Shaping a minibinder against rice thioredoxin-like 1-2

The surface that the binder covers lies on the thioredoxin domain of chloroplastic thioredoxin-like 1-2 from Oryza sativa subsp. japonica. It combines helices, strands and loops, and presents a mixture of nonpolar, polar and charged side chains.

The target sequence is: PRRSRPVPRNLVAPVQMNLAFAKATKWWEKGLQPNMREVESAQDLVDSLTNAGDNLVIVDFFSPGCGGCRALHPKICQIAEQNPDVLFLQVNYEEHKSMCYSLHVHVLPFFRFYRGAQGRLCSFSCTNATIKKFRDALAKHKP

The starting design, a helical minibinder of 81 residues, is: NELTPAQKRFNKLELIILQSSDAEEFKELMAKFVLESDGLSDKEYNELRAKLKKMNSKEFEEFLHEVLEEAEEEVKEEAAQ

Computed backbone of the complex, before any changes:
């Protein structure tokens, strides 16, 4: 059964195991390609766009507790590997709530596509089941 | 607690950059930002608008860097007081 932490919650070893499990399950840090990184601030995001020239920049909004984000992540890494000239920026919603609110990010997973500092090309939510939306947007806006 | 004038200007600049979806609108918003920030005369404002309209992508990127650097420096100067 899935409420199923069979190990009781305050045993000494289970506390350490829960912390190790949490550290081992930072799924958003696994499988990252050279053209992927996490955004540290709104200023970091702006700097990334203003230094991108004519390159496509994809902003991937996620949260650690978002199951759809976790399920989609390996596919996003695969797409990033296949498109090394595209910059993939990850924004942890839980760490950047004010910025995400200002950018009208109200559902996760959520994506924004930019051509450097030349403005937002599109934005949308998608899941593994609707990954075609992502691939179509990529095909449309890749040079 | 409350955002300082320099912080408010910097936040407005960040939003212009992150939310603009039309290159012409983006350049118009940037011209208005500089007008309000620097207190341009009507003549200076119109000259800026004309200059921005003629910029290619690389020139506009350099312009954005300059405006961002000035806004950041204003915030730093405020904090040092």
């Amino acid at each position: 059964p899935r409420r199923s932490r069979p190990v009781p919650r305050n045993l000494v070893a289970p506390v350490q195991m829960n912390l190790a499990f949490a550290k081992a399950t930072k799924w958003w840090e696994k499988g990252l390609q050279p053209n992927m990184r996490e955004v540290e601030s709104a200023q970091d995001l702006v700097d990334s766009l203003t230094n991108a020239g004519d390159n496509l920049v994809i902003v991937d909004f996620f949260s650690p507790g978002c199951g759809g984000c976790r399920a989609l992540h390996p596919k996003i890494c695969q797409i990033a590997e296949q498109n090394p000239d595209v910059l993939f920026l990850q924004v942890n919603y839980e760490e950047h709530k004010s910025m995400c609110y200002s950018l009208h990010v109200h559902v996760l997973p959520f994506f924004r596509f930019y051509r450097g500092a030349q403005g937002r090309l599109c934005s949308f939510s998608c899941t593994n089941a609707t990954i075609k939306k992502f691939r179509d947007a990529l095909a449309k806006h890749k040079p | 607690n409350e955002l300082t004038p320099a912080q408010k200007r910097f936040n407005k600049l960040e939003l212009i950059i992150l939310q603009s979806s039309d290159a012409e609108e983006f350049k118009e918003l940037m011209a208005k930002f500089v007008l309000e920030s620097d207190g341009l005369s009507d003549k200076e404002y119109n000259e800026l608008r004309a200059k921005l309209k003629k910029m290619n992508s690389k020139e506009f990127e350099e312009f954005l860097h300059e405006v961002l650097e000035e806004a950041e420096e204003e915030v730093k100067e405020e904090a040092a007081q």

Every structure and every effect on binding described here comes from computation, not experiment. Each variant carries one edit to the incumbent, the best binder so far, and an edit is carried forward only if its variant ranks higher. The starting design has no reliably predicted position on the target.

The first change falls in the binder's second helix: F to E at position 26. The predicted outcome for binding is a decline. An aromatic ring gives way to a negative charge, but neither design is placed securely enough for contacts to explain the result.

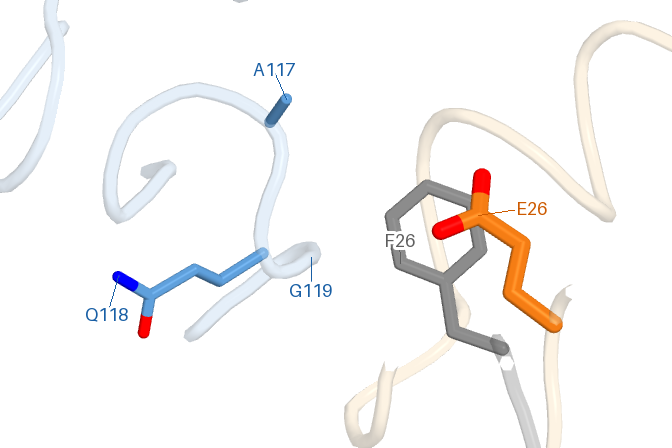
F to E at binder position 26, with the old side chain in gray, the new one in orange, and target A117, Q118 and G119 in blue. Dashes in these pictures mark polar contacts in a single prediction; only those that persist from model to model count as bonds in the text.

Carrying I to F at position 17, the binder is impaired in predicted binding relative to the incumbent. This first-helix side chain stays nonpolar, so size or shape may be at fault, though there are no dependable contacts to confirm it.

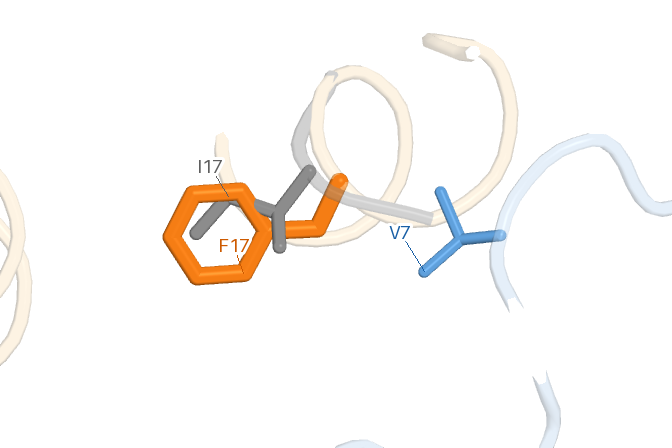
I to F at binder position 17 near target V7, with the old binder laid onto the new pose.

The variant with Q to L at position 19 looks, in the calculation, like a step backward. The edit removes a hydrogen-bonding amide from the first helix. With both placements uncertain, the cause remains open, and the starting design is still the incumbent.

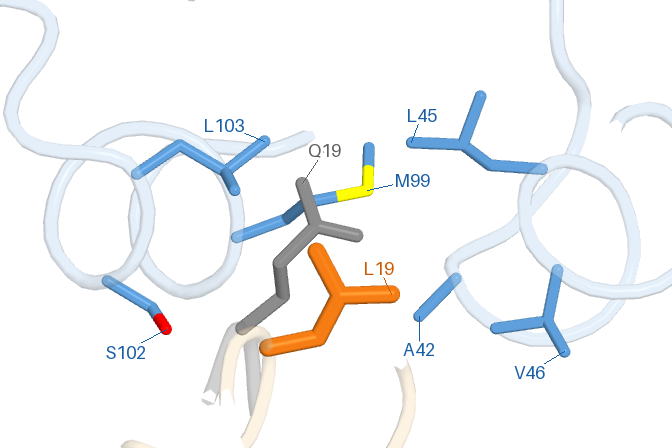
Q to L at binder position 19 near target L45, V46, S102 and L103, with the old binder laid onto the new pose.

According to the prediction, E to Q at position 61 makes the binder better at holding the target. A well-defined complex now appears, in which Q61, on the binder's fourth helix, rests against target G53 and hydrogen-bonds to its backbone. An amide can donate a hydrogen bond where a carboxylate cannot, and it may also avoid repulsion from the neighboring target D54. This variant becomes the incumbent.

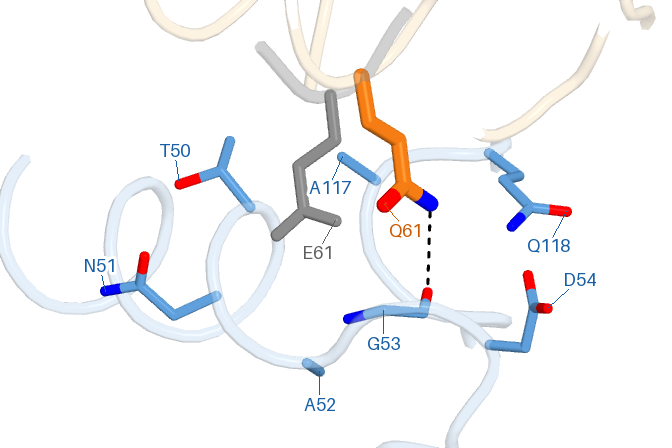
E to Q at binder position 61, with target G53, D54 and nearby residues.

When it comes to S to R at position 20, modelled binding gets worse. Binder S20, in the loop after the first helix, forms a backbone-to-backbone hydrogen bond with target R120. With arginine the placement becomes uncertain, perhaps because a long, positive side chain is awkward beside the target's own arginine.

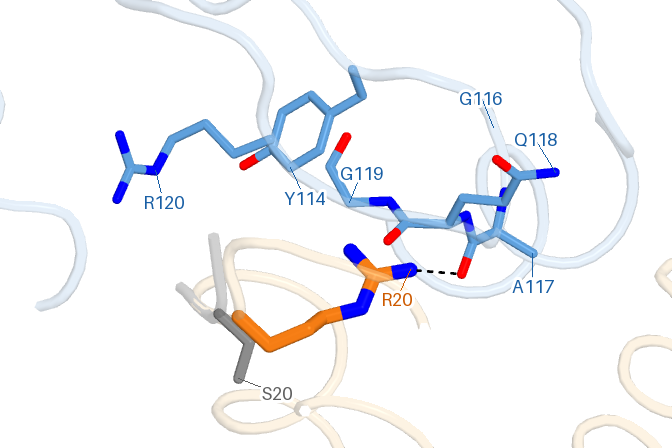
S to R at binder position 20, with target Y114 and G116 through R120.

After S to D at position 57, the binder is expected to lose affinity relative to the incumbent. S57, on the binder's fourth helix, hydrogen-bonds to target Q118, whereas the variant has no trustworthy docking position. Aspartate lacks serine's hydroxyl donor and adds negative charge near target D54, either of which could be responsible.

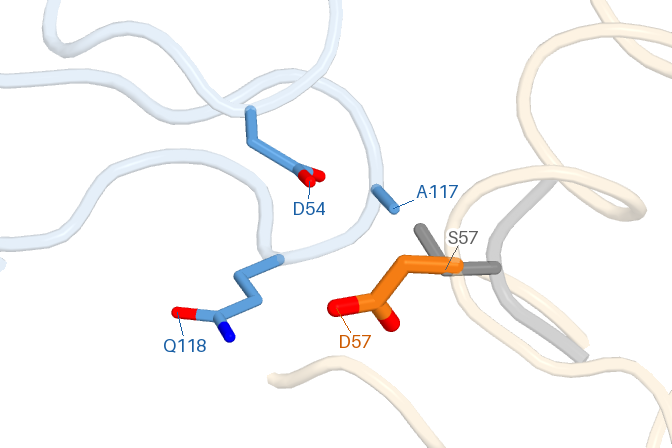
S to D at binder position 57, with target D54, A117 and Q118.

A change is made in the binder's first helix: L to F at position 18. The computed outcome is a decline in binding. Binder L18 nestles against target L45, V46 and L103, while its backbone hydrogen-bonds to target R112 and Y114. The variant cannot be placed reliably, which suggests that a rigid ring fits this nonpolar patch less well than leucine.

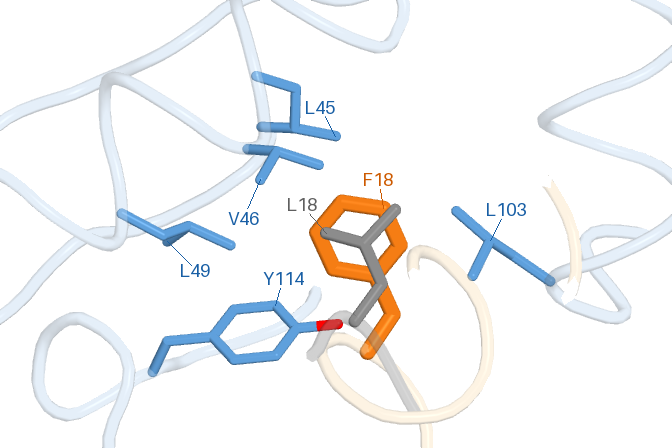
L to F at binder position 18, with target L45, V46, L49, L103 and Y114.

Carrying L to Y at position 18, the binder is severely impaired in predicted binding. No clear arrangement replaces the leucine's contacts. Tyrosine has phenylalanine's bulk plus a hydroxyl, and the cost of burying that polar group may account for the larger loss.

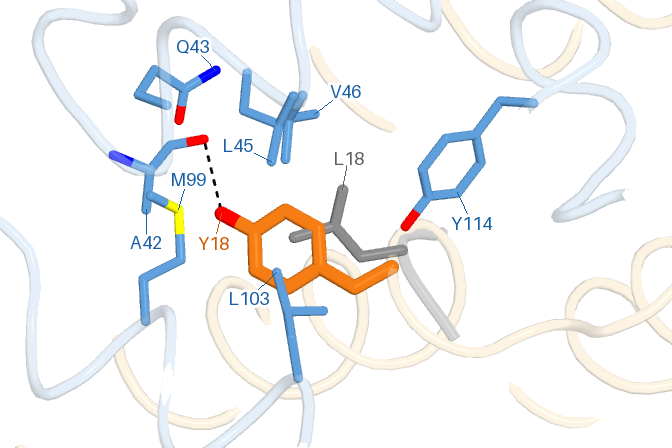
L to Y at binder position 18, with target L45, V46, L103 and their neighbors.

The variant with L to H at position 15 looks like a step backward in the model. L15, on the binder's first helix, only grazes target S102, yet histidine leaves the whole placement in doubt. So light a contact does not readily explain the result.

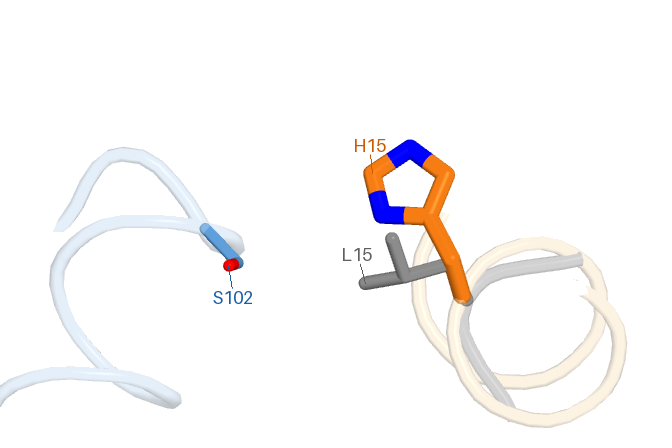
L to H at binder position 15, with target S102.

According to the prediction, S to A at position 20 gives the binder a better hold on the target. Both residues make the same backbone hydrogen bond with target R120, so the contacts do not explain the gain. A small side chain without a hydroxyl may simply suit the loop's conformation. The new incumbent carries A20 together with Q61.

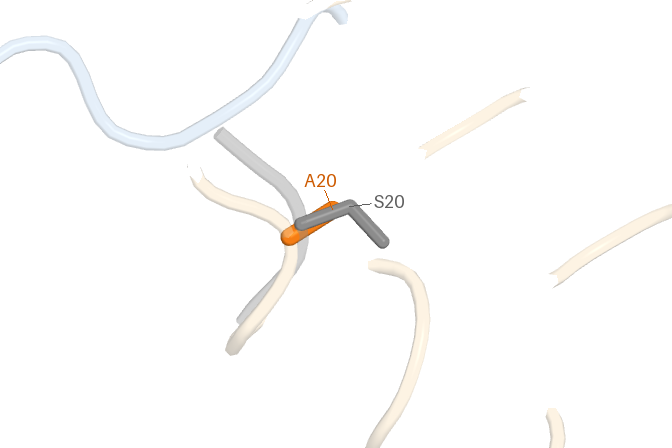
S to A at binder position 20.

As for L to Y at position 18 in this new background, computed binding gets far worse. Binder L18 still lies against target L45, V46 and L103, and tyrosine again leaves no dependable complex. The loop edit has apparently made this patch no more tolerant of a large ring with a polar tip.

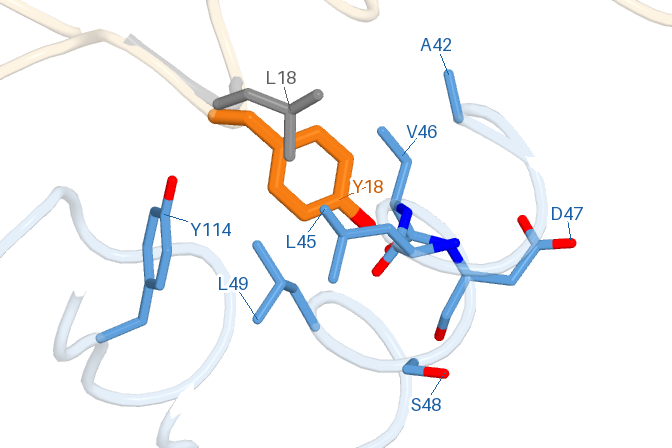
L to Y at binder position 18 near target L45, V46, L49 and Y114, with the variant laid onto the earlier design's pose.

After A to P at position 20, the binder shows a large loss in predicted affinity. The incumbent's backbone bond to target R120 gives way to an unresolved placement. Proline has no backbone NH and restricts the shape of the chain, so it probably disrupts a loop that binds through its main chain.

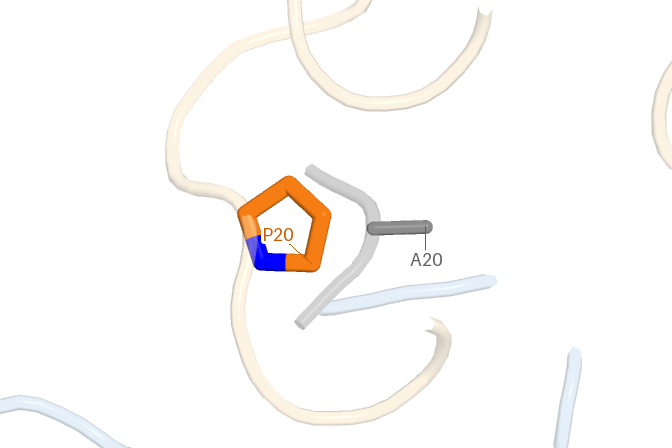
A to P at binder position 20.

An earlier change is now applied to the present incumbent: L to H at position 15. The predicted outcome is a steep decline in binding. Here binder L15 sits more fully against target S102, and the histidine variant again lacks a settled position. The closer contact may leave more to lose.

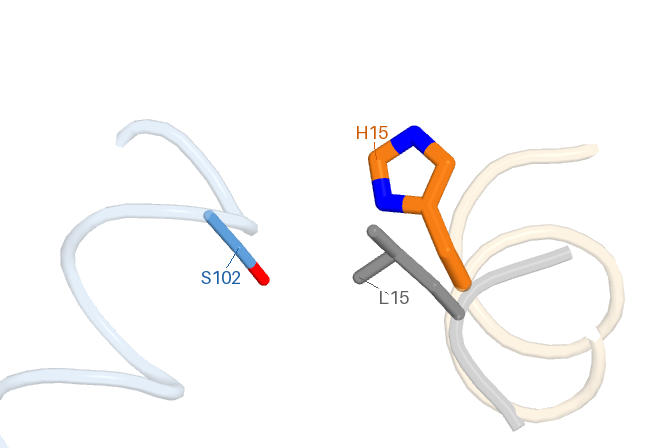
L to H at position 15 of the binder carrying A20, with target S102.

Carrying F to Q at position 26, the binder is greatly impaired in modelled binding. The ring of binder F26 leans on target Q118, and without it the complex is poorly defined. A flexible, polar side chain probably cannot replace that broad nonpolar face, a reading that also fits the earlier glutamate.

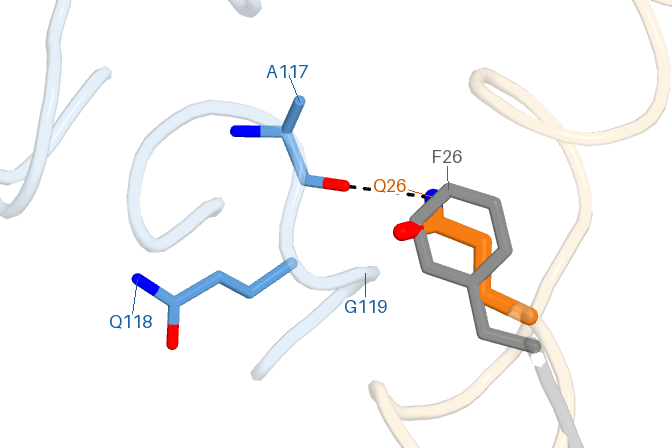
F to Q at binder position 26, with target A117, Q118 and G119.

The variant with I to A at position 17 looks, by computation, like a long step backward. Binder I17 covers target V46, while the alanine variant has no secure placement. Alanine is probably too short to supply this packing. Since phenylalanine also ranks lower, the site seems to prefer a medium-sized aliphatic side chain.

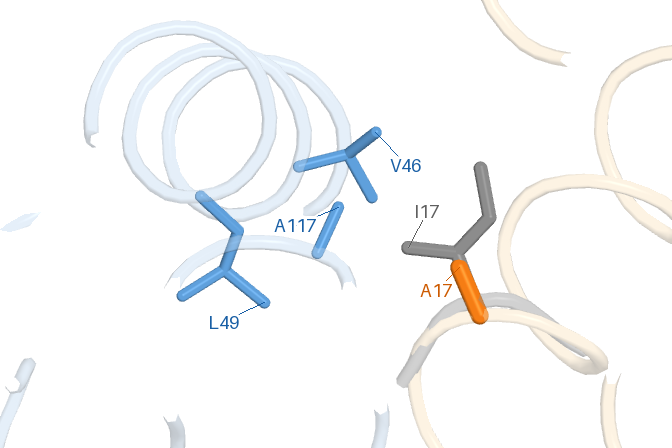
I to A at binder position 17 near target V46, L49 and A117, with the variant laid onto the earlier design's pose.

According to the prediction, L to S at position 15 makes the binder worse at holding the target. The leucine reaches target S102, whereas serine makes no lasting contact with the target. Serine and histidine are both more polar than leucine and less favorable in a helix, so packing and helix stability may each contribute.

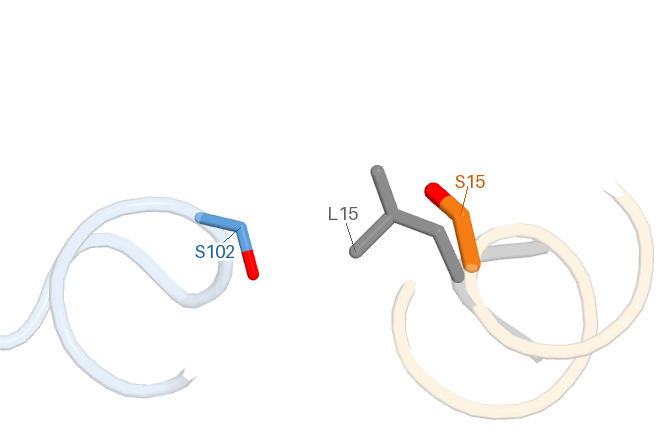
L to S at binder position 15, with target S102.

When it comes to L to Q at position 18, predicted binding gets much worse. The fit against target L45, V46 and L103 gives way to an uncertain placement. Glutamine is near leucine in size, so polarity is the likely problem. Together with the aromatic variants, it suggests that both shape and nonpolar character matter here.

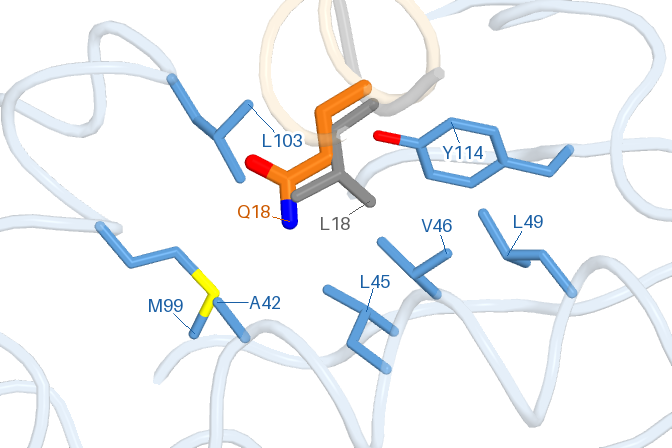
L to Q at binder position 18 near target L45, V46 and L103, with the variant laid onto the earlier design's pose.

After D to G at position 22, the binder shows a large gain in predicted affinity over the incumbent. D22, in the binder's loop, has no consistent partner on the target, but G22 forms a backbone-to-backbone hydrogen bond with target Q118. Glycine can adopt backbone angles that are difficult for other residues, which plausibly lets the loop settle along the target strand. Removing the charge may help too.

The effects spread beyond the loop. Binder I17 gains contact with target T50, and binder Q19 now lies against target L103 and hydrogen-bonds to target R112, while binder F26 loses its contact with target Q118. This variant becomes the incumbent, adding G22 to A20 and Q61.

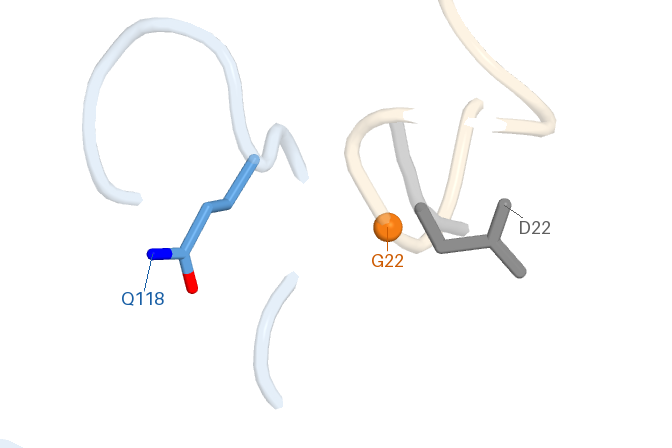
D to G at binder position 22, with target Q118.

A change is made in the binder's second helix: F to A at position 26. The computed outcome is a sharp decline in binding. The incumbent's ring lies over target A117 and G119, whereas alanine only brushes target A117 and Q118. The loop also slips along the strand. Binder G22 trades its backbone bond with target Q118 for one with target R120, and binder A23 takes over at target Q118 with packing and a backbone bond. Binder S21 loses its hydrogen bond to the backbone of target R120, and binder I17 loses touch with target T50. The ring therefore seems to keep the loop in register as well as supplying packing of its own.

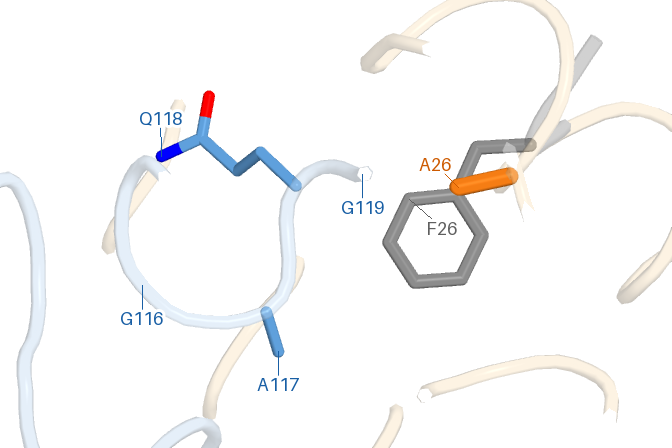
F to A at binder position 26, with target G116, A117, Q118 and G119.

The best design overall combines S to A at position 20, D to G at position 22 and E to Q at position 61. It ranks far above the starting design in predicted binding, and its interface is modelled with confidence.

Its sequence is: NELTPAQKRFNKLELIILQASGAEEFKELMAKFVLESDGLSDKEYNELRAKLKKMNSKEFQEFLHEVLEEAEEEVKEEAAQ

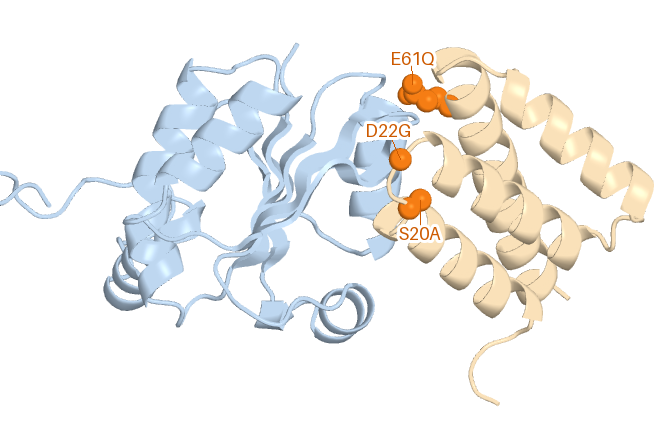
The whole final complex, with the target in pale blue, the binder in pale orange, and side chains that differ from the start as orange spheres.

The predictions favor a binder that meets the target's nonpolar helical patch with medium-sized aliphatic side chains: leucine at position 18 against target L45, V46 and L103, and isoleucine at 17 against target V46 and T50. At the edge of that patch, by target S102, they prefer leucine at 15 and a hydrogen-bonding glutamine at 19. Along the target strand from Q118 to R120, they favor a loop of small residues that bonds largely through its backbone, with alanine at 20 and glycine at 22, supported by phenylalanine at 26.

On the binder's fourth helix, the preference is for neutral hydrogen-bond donors, serine at 57 and glutamine at 61, both of which bond to target D54 in the final model. Binder F10, E14, F60, L68 and E72 also touch the target, but no variant tests their importance. The predictions argue against aromatic rings at binder positions 17 and 18, a very short side chain at 17, polar replacements at 15, 18 and 26, arginine or proline at 20, and negative charge at 57 or 61, where the binder faces the target's aspartate.